User: What surface does this minibinder cover on its target, a FYVE-type domain-containing protein from Oomycota?

Target: MAGDDRAEDAAFFDKPSVPTTIRWIPDAEVSLCKACGLLFDWVRRKHHCRYCGHVFCDLCTTFRSLIRDDKILTSPEKRYLSVNAYNPQRVCEPCYTLLLPDQSLLCNDLSHRLAS

Starting binder: NKEIEELKARLEQTAQDYEQIFKSNTRLLKNAVKKLKKRGTKEAKKRIKEARWIFGILLESDPRLFERHMRIIRRRIRRLKAAQ

Co-folded model of the target and the binder:
């Protein structure tokens, strides 16, 4: 219990930053959630942050943000599909925080486009 | 002490960031829905549903983030004060 609080605090205060590599990390390269370090299995599934491309469990990617369409990462299998900046994207917590200014601008654009 | 004052400033900034984003997104949704309701068309009704879906998803993330951040910052402040 107390050790969990200290680990959470350390992660928040010491290095709450976007991961340094920005690319879609292949599933085969990853066995642990980038944020919590827990092992993926048939229950704890892999999810990519669509901004940094790293792999997380569901609980560590509960955030959704708008991302400019030229910065949305997609899996290699789905790169042929068009992306929509106004469709909320799964992101990790550090990316959600970093994206808040971009989200604000995109939300303004979305509101005008819908009401136009 | 200096660390406590820096944490209090960070706590205030976190609260201000949340308030700004939540109020802005809420206002943007309300304004879009208001304009679309005036039209009353089938297309406008579809756009209202789309707006509520998208903004609803976005507005759900903000409180989780900021409440967690504020809780962590407040906990650090309490621990620093107790260590004096």

Reply: Its two helices cover the target's acidic N-terminal helix, including Phe12 and Phe13, loops around Phe63 and Pro88, and a helical stretch from Glu93 to Ala115. All structures and effects on binding here are a prediction model's presumably reasonable guesses, not measurements.

Each round modifies the baseline, the best binder so far. Substitutions are in the binder, and the residues they contact are the target's.

User: What do L28I, D62F and F66E do in the first round?

Reply: Leu28 touches Cys107, Asn108 and Ser111, Asp62 hydrogen-bonds to Tyr96, and Phe66 meets Leu100. The variant ranks worse. Ile28 loses Ser111, and Phe62 takes over Leu100, probably a poor trade for the hydrogen bond.

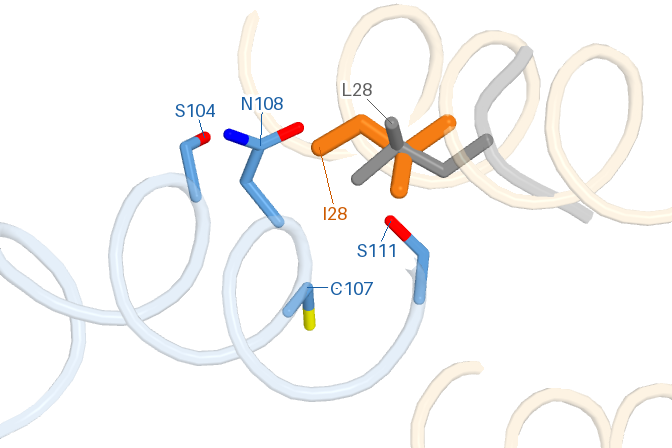
L28I, old side chain gray and new orange, with target Cys107, Asn108 and Ser111 in blue. These views use one predicted model apiece and draw its polar contacts as dashes; the text counts only contacts that most of the models share.

User: What about L58F, I72F and R76L?

Reply: Leu58 nestles against Ser65, Leu66 and Pro88, Ile72 against Glu8, Asp9, Phe12 and Phe13, and Arg76 against Phe13. This ranks far worse. No reliable binding arrangement emerges, perhaps because the rings crowd snug sites.

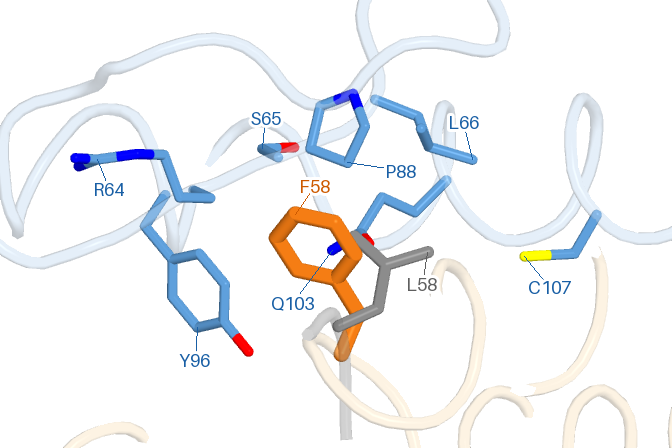
L58F near target Ser65, Leu66 and Pro88.

User: And L7V with E50G?

Reply: Leu7 rests on Phe13, Glu50 on Leu114. The pair is predicted to diminish binding sharply. The binder cannot be placed with confidence, so contacts offer no explanation, though glycine may destabilize its helix.

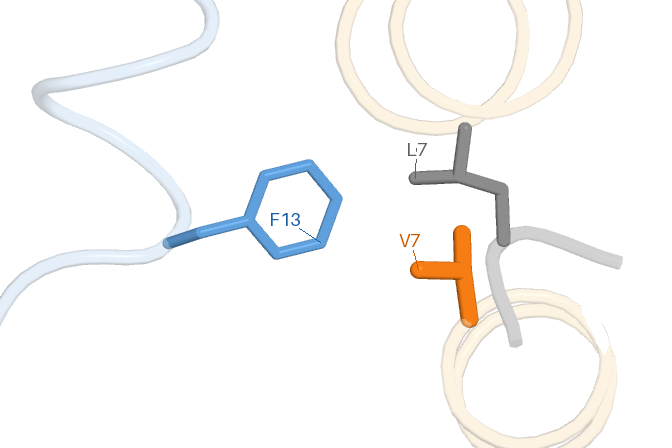
L7V beside target Phe13.

User: How do L65F and H69R fare?

Reply: Leu65 touches Phe63, Glu93 and Tyr96, while His69 touches Phe12 and hydrogen-bonds to Glu93. The design ranks better and becomes the baseline. Both new residues reach Thr97, and Arg69 forms a salt bridge with Glu93. Fuller packing, charge pairing or both may help.

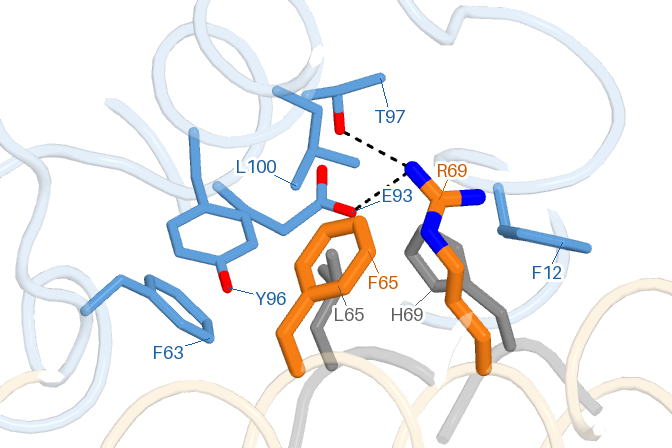
L65F and H69R with target Phe12, Glu93 and Thr97.

User: What happens with R47S, F65M and R75H?

Reply: Arg47 hydrogen-bonds to the backbone of Leu114 and Ser116, Phe65 sits against Tyr96 and its neighbours, and Arg75 pairs with Asp5, Glu8 and Asp9. The variant comes out far behind in the prediction. The binder shifts and these contacts largely vanish, suggesting too many anchors are removed together.

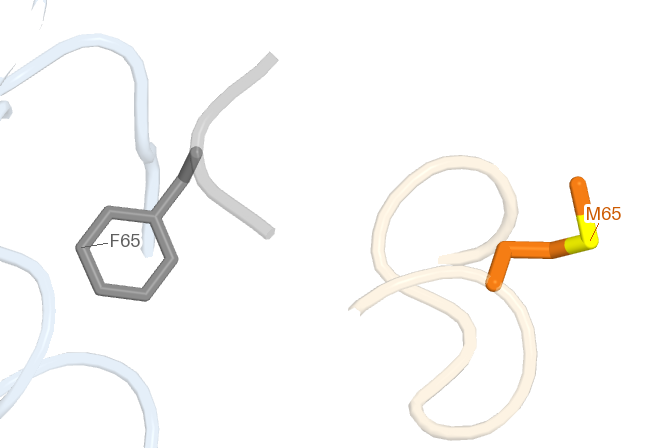
F65M, with the old binder overlaid on the new pose.

User: And E50I, F55W and I57D?

Reply: Glu50 touches Leu114, Phe55 meets Cys107 and Leu110, and Ile57 lies against target Arg64 and Pro88. These are predicted to be strongly deleterious. Trp55 adds Ser111, but Ile50 disengages and Asp57 keeps only Pro88, whose nonpolar ring probably suits a charge poorly.

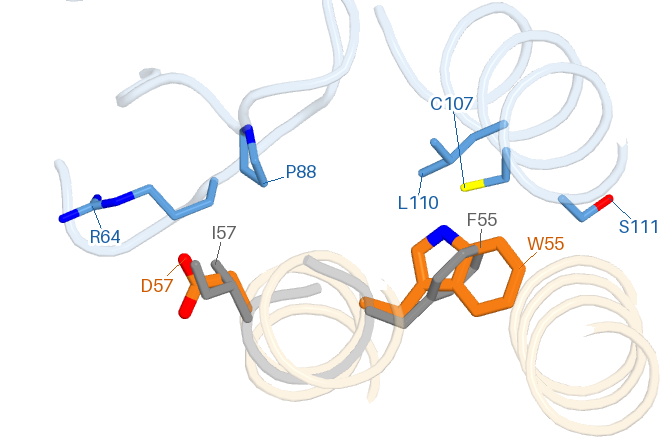
F55W and I57D near target Arg64, Pro88 and Leu110.

User: What do A32L, R64P and F65Y do?

Reply: Ala32 grazes Ser111 and Ala115, binder Arg64 grazes Thr62 and Phe63, and Phe65 contacts Phe63, Glu93, Tyr96 and Thr97. Together they are predicted to boost binding, giving a new baseline. Leu32 reaches Leu114 and Ala115, Pro64 makes no lasting contact, and Tyr65 adds Leu100 and a hydrogen bond to Thr97. The added packing and bond plausibly both contribute.

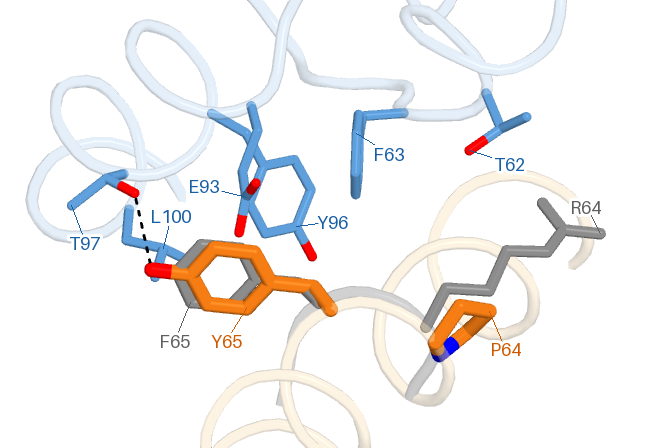
F65Y and R64P near target Phe63, Thr97 and Leu100.

User: How about L32A, L58V and Y65L?

Reply: Leu32 and Tyr65 hold those new contacts, and Leu58 touches Ser65, Leu66 and Pro88. This ranks worse. Ala32 hardly reaches the target, Val58 loses Ser65 and Pro88 while gaining other partners, and Leu65 loses Thr97 and Leu100. Smaller side chains probably underfill these sites.

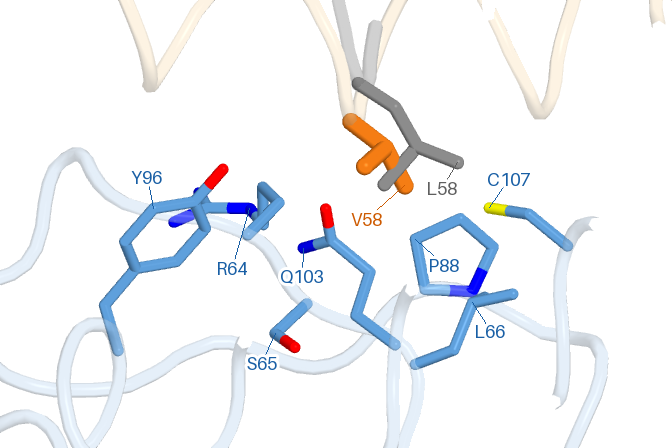
L58V near target Leu66, Pro88 and Gln103.

User: And L58V with D62N?

Reply: Leu58 lies against the target's loops, and Asp62 bonds to Tyr96. A weaker binder is expected. Val58 exchanges Ser65 for Gln103, and Asn62 bonds to both Tyr96 and Gln103. The contacts don't clearly explain it, though valine generally favors helices less than leucine.

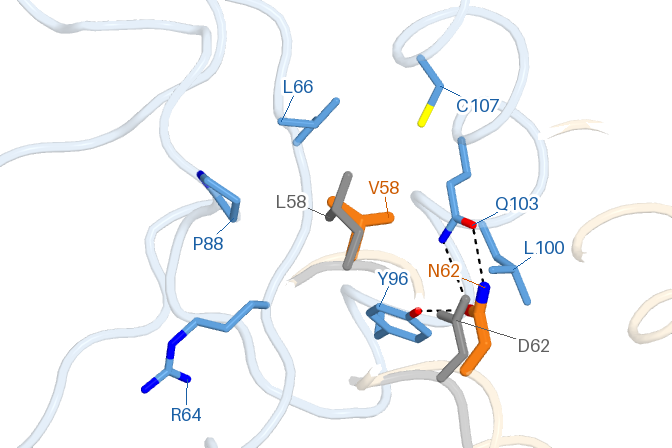
L58V and D62N near target Tyr96 and Gln103.

User: What about R10L, I54V and R76G?

Reply: Arg10 touches Phe12, Ile54 meets Pro88 and Leu110, and Arg76 touches Phe13. The set is predicted to be about neutral, so the baseline stays. Val54 keeps both partners, while Leu10 and Gly76 lose theirs, suggesting those contacts are dispensable or offset by gains elsewhere.

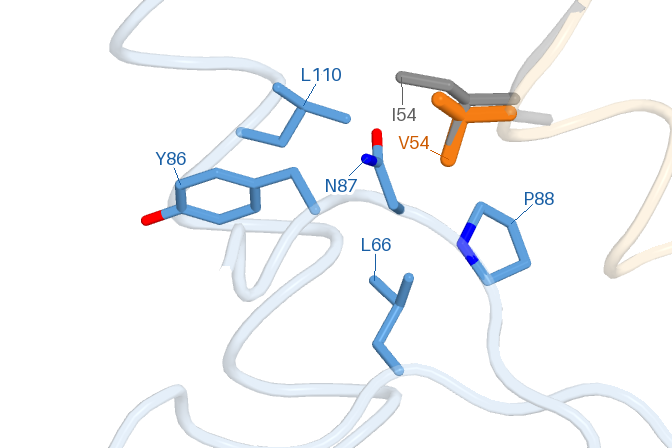
I54V near target Pro88 and Leu110.

User: How do L28Y, R39M and R76M compare?

Reply: Leu28 contacts Cys107 and Asn108, Arg39 bonds to the backbone of Ala115 and Ser116, and Arg76 touches Phe13. They come out behind in the prediction. Tyr28 gains no partners and Met76 adds Asp9, but Met39 cannot make those backbone bonds, a likely cost.

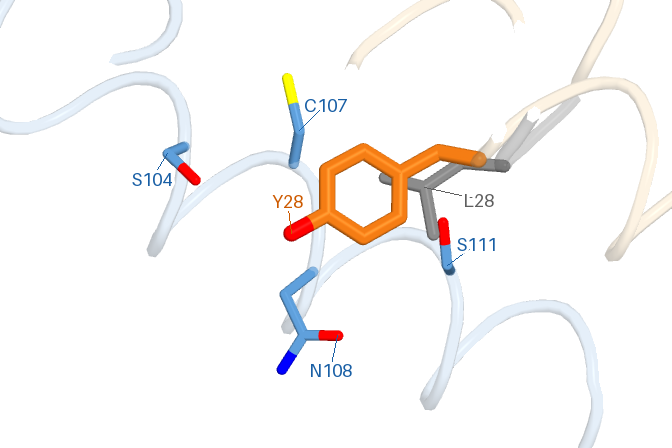
L28Y near target Cys107 and Asn108.

User: And N25W, E50F and R71N?

Reply: Asn25 brushes Cys107, Glu50 touches Leu114, and Arg71 pairs with Glu8. The variant ranks worse. Trp25 engages Gln103, Ser104 and Cys107, and Phe50 keeps Leu114, but Asn71 loses the salt bridge, which may outweigh the gains.

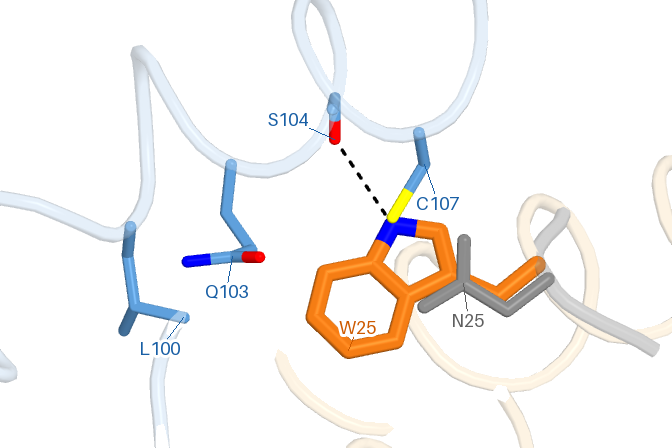
N25W near target Gln103, Ser104 and Cys107.

User: What comes of R69M with I72F?

Reply: Arg69 touches Phe12 and pairs with Glu93, while Ile72 sits on the target's N-terminal helix. The substitutions are predicted to be deleterious. Met69 keeps only Phe12, Phe72 loses Phe13, and binder Arg68 loses its salt bridge to Glu8. Poorer charge pairing and fit may both matter.

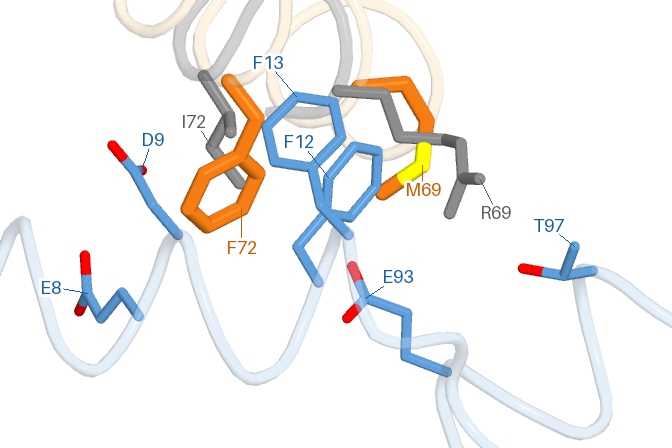
I72F and R69M near target Phe12, Phe13 and Glu93.

User: And L28Y, R68N and I72N?

Reply: Leu28 touches Cys107 and Asn108, Arg68 bridges Glu8 and Glu93, and Ile72 spans Glu8, Asp9, Phe12 and Phe13. A much weaker binder is expected. Tyr28 keeps its partners, but Asn68 only hydrogen-bonds to Glu93 and Asn72 retains only Phe12. Losing neighbouring ionic and hydrophobic contacts is probably costly.

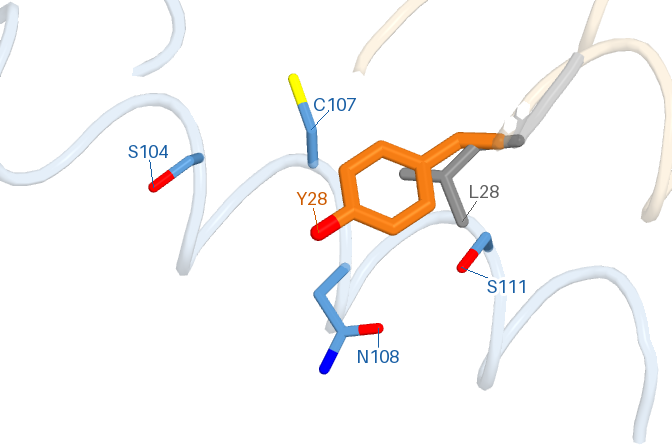
L28Y beside target Cys107, Asn108 and Ser111.

User: What about L32A with Y65F?

Reply: Leu32 covers Leu114 and Ala115, and Tyr65 bonds to Thr97. This ranks worse. Phe65 keeps the packing without the bond, and Ala32 only skims the surface, so either loss could be responsible.

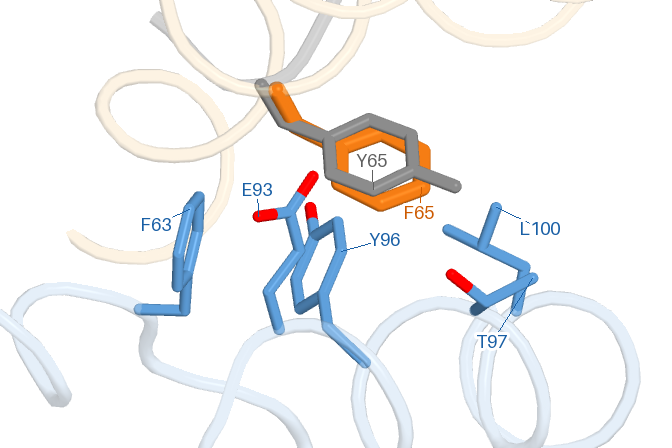
Y65F near target Tyr96, Thr97 and Leu100.

User: And P64R with Y65F?

Reply: Pro64 has no stable partner, while Tyr65's include Thr97 and Leu100. The pair is predicted to diminish binding. Binder Arg64 brushes Thr62 and Phe63, and Phe65 loses Leu100 and the Thr97 bond. This again suggests the hydroxyl matters, although neither round isolates it.

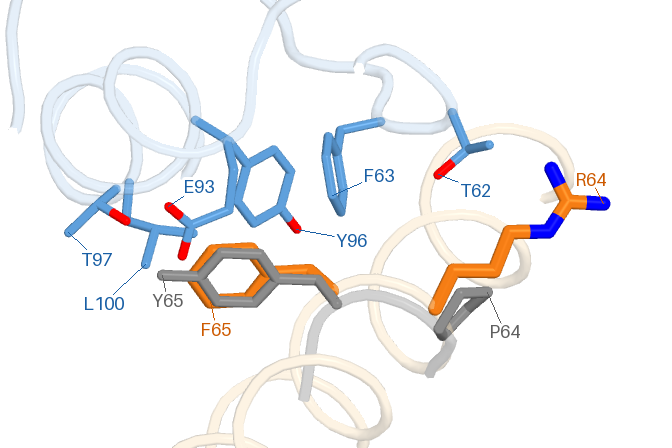
Y65F and P64R near target Thr62, Phe63 and Thr97.

User: How do L28M, Y65W and F66L fare?

Reply: Leu28 touches Cys107 and Asn108, Tyr65 packs and bonds at Thr97, and Phe66 grazes Leu100. The design comes out behind in the prediction. Met28 adds Ser111, Leu66 disengages, and Trp65 hydrogen-bonds to Glu93 and Thr97. Contacts elsewhere with target Leu110 and Leu114 are lost, hinting at a disturbed fit.

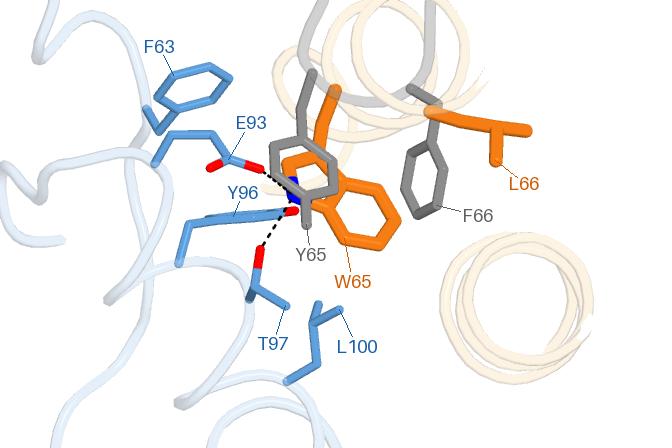
Y65W and F66L near target Glu93, Thr97 and Leu100.

User: Which design ranks best overall?

Reply: The one carrying A32L, R64P, L65Y and H69R relative to the start: NKEIEELKARLEQTAQDYEQIFKSNTRLLKNLVKKLKKRGTKEAKKRIKEARWIFGILLESDPPYFERRMRIIRRRIRRLKAAQ

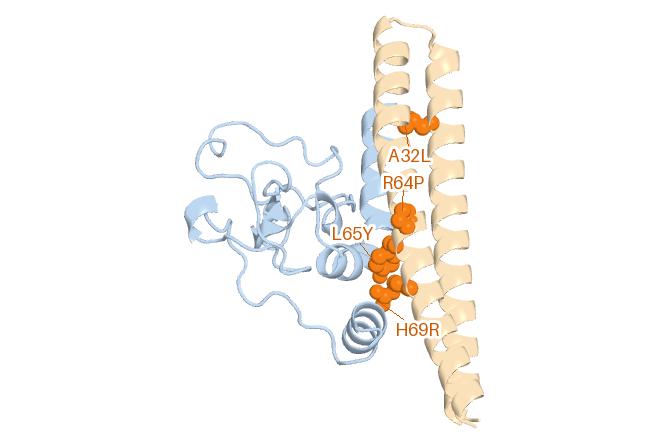
The final complex, target pale blue and binder pale orange, with side chains that differ from the start as orange spheres.

User: What does this target want from a binder?

Reply: Substitutions come in groups, so individual roles are inferred. The predictions favor tyrosine at binder position 65, packing by target Tyr96 and bonding to Thr97, with aspartate at 62 bonding to Tyr96. They favor arginines at 68, 69, 71 and 75 facing the target's acidic residues, and at 39 and 47 holding its C-terminal backbone.

For hydrophobic packing, they favor leucine at binder positions 32 and 58, isoleucine at 57 and 72, and phenylalanine at 55. They disfavor designs that remove those arginines, resize 58, put a charge at 57, or make 72 aromatic or polar.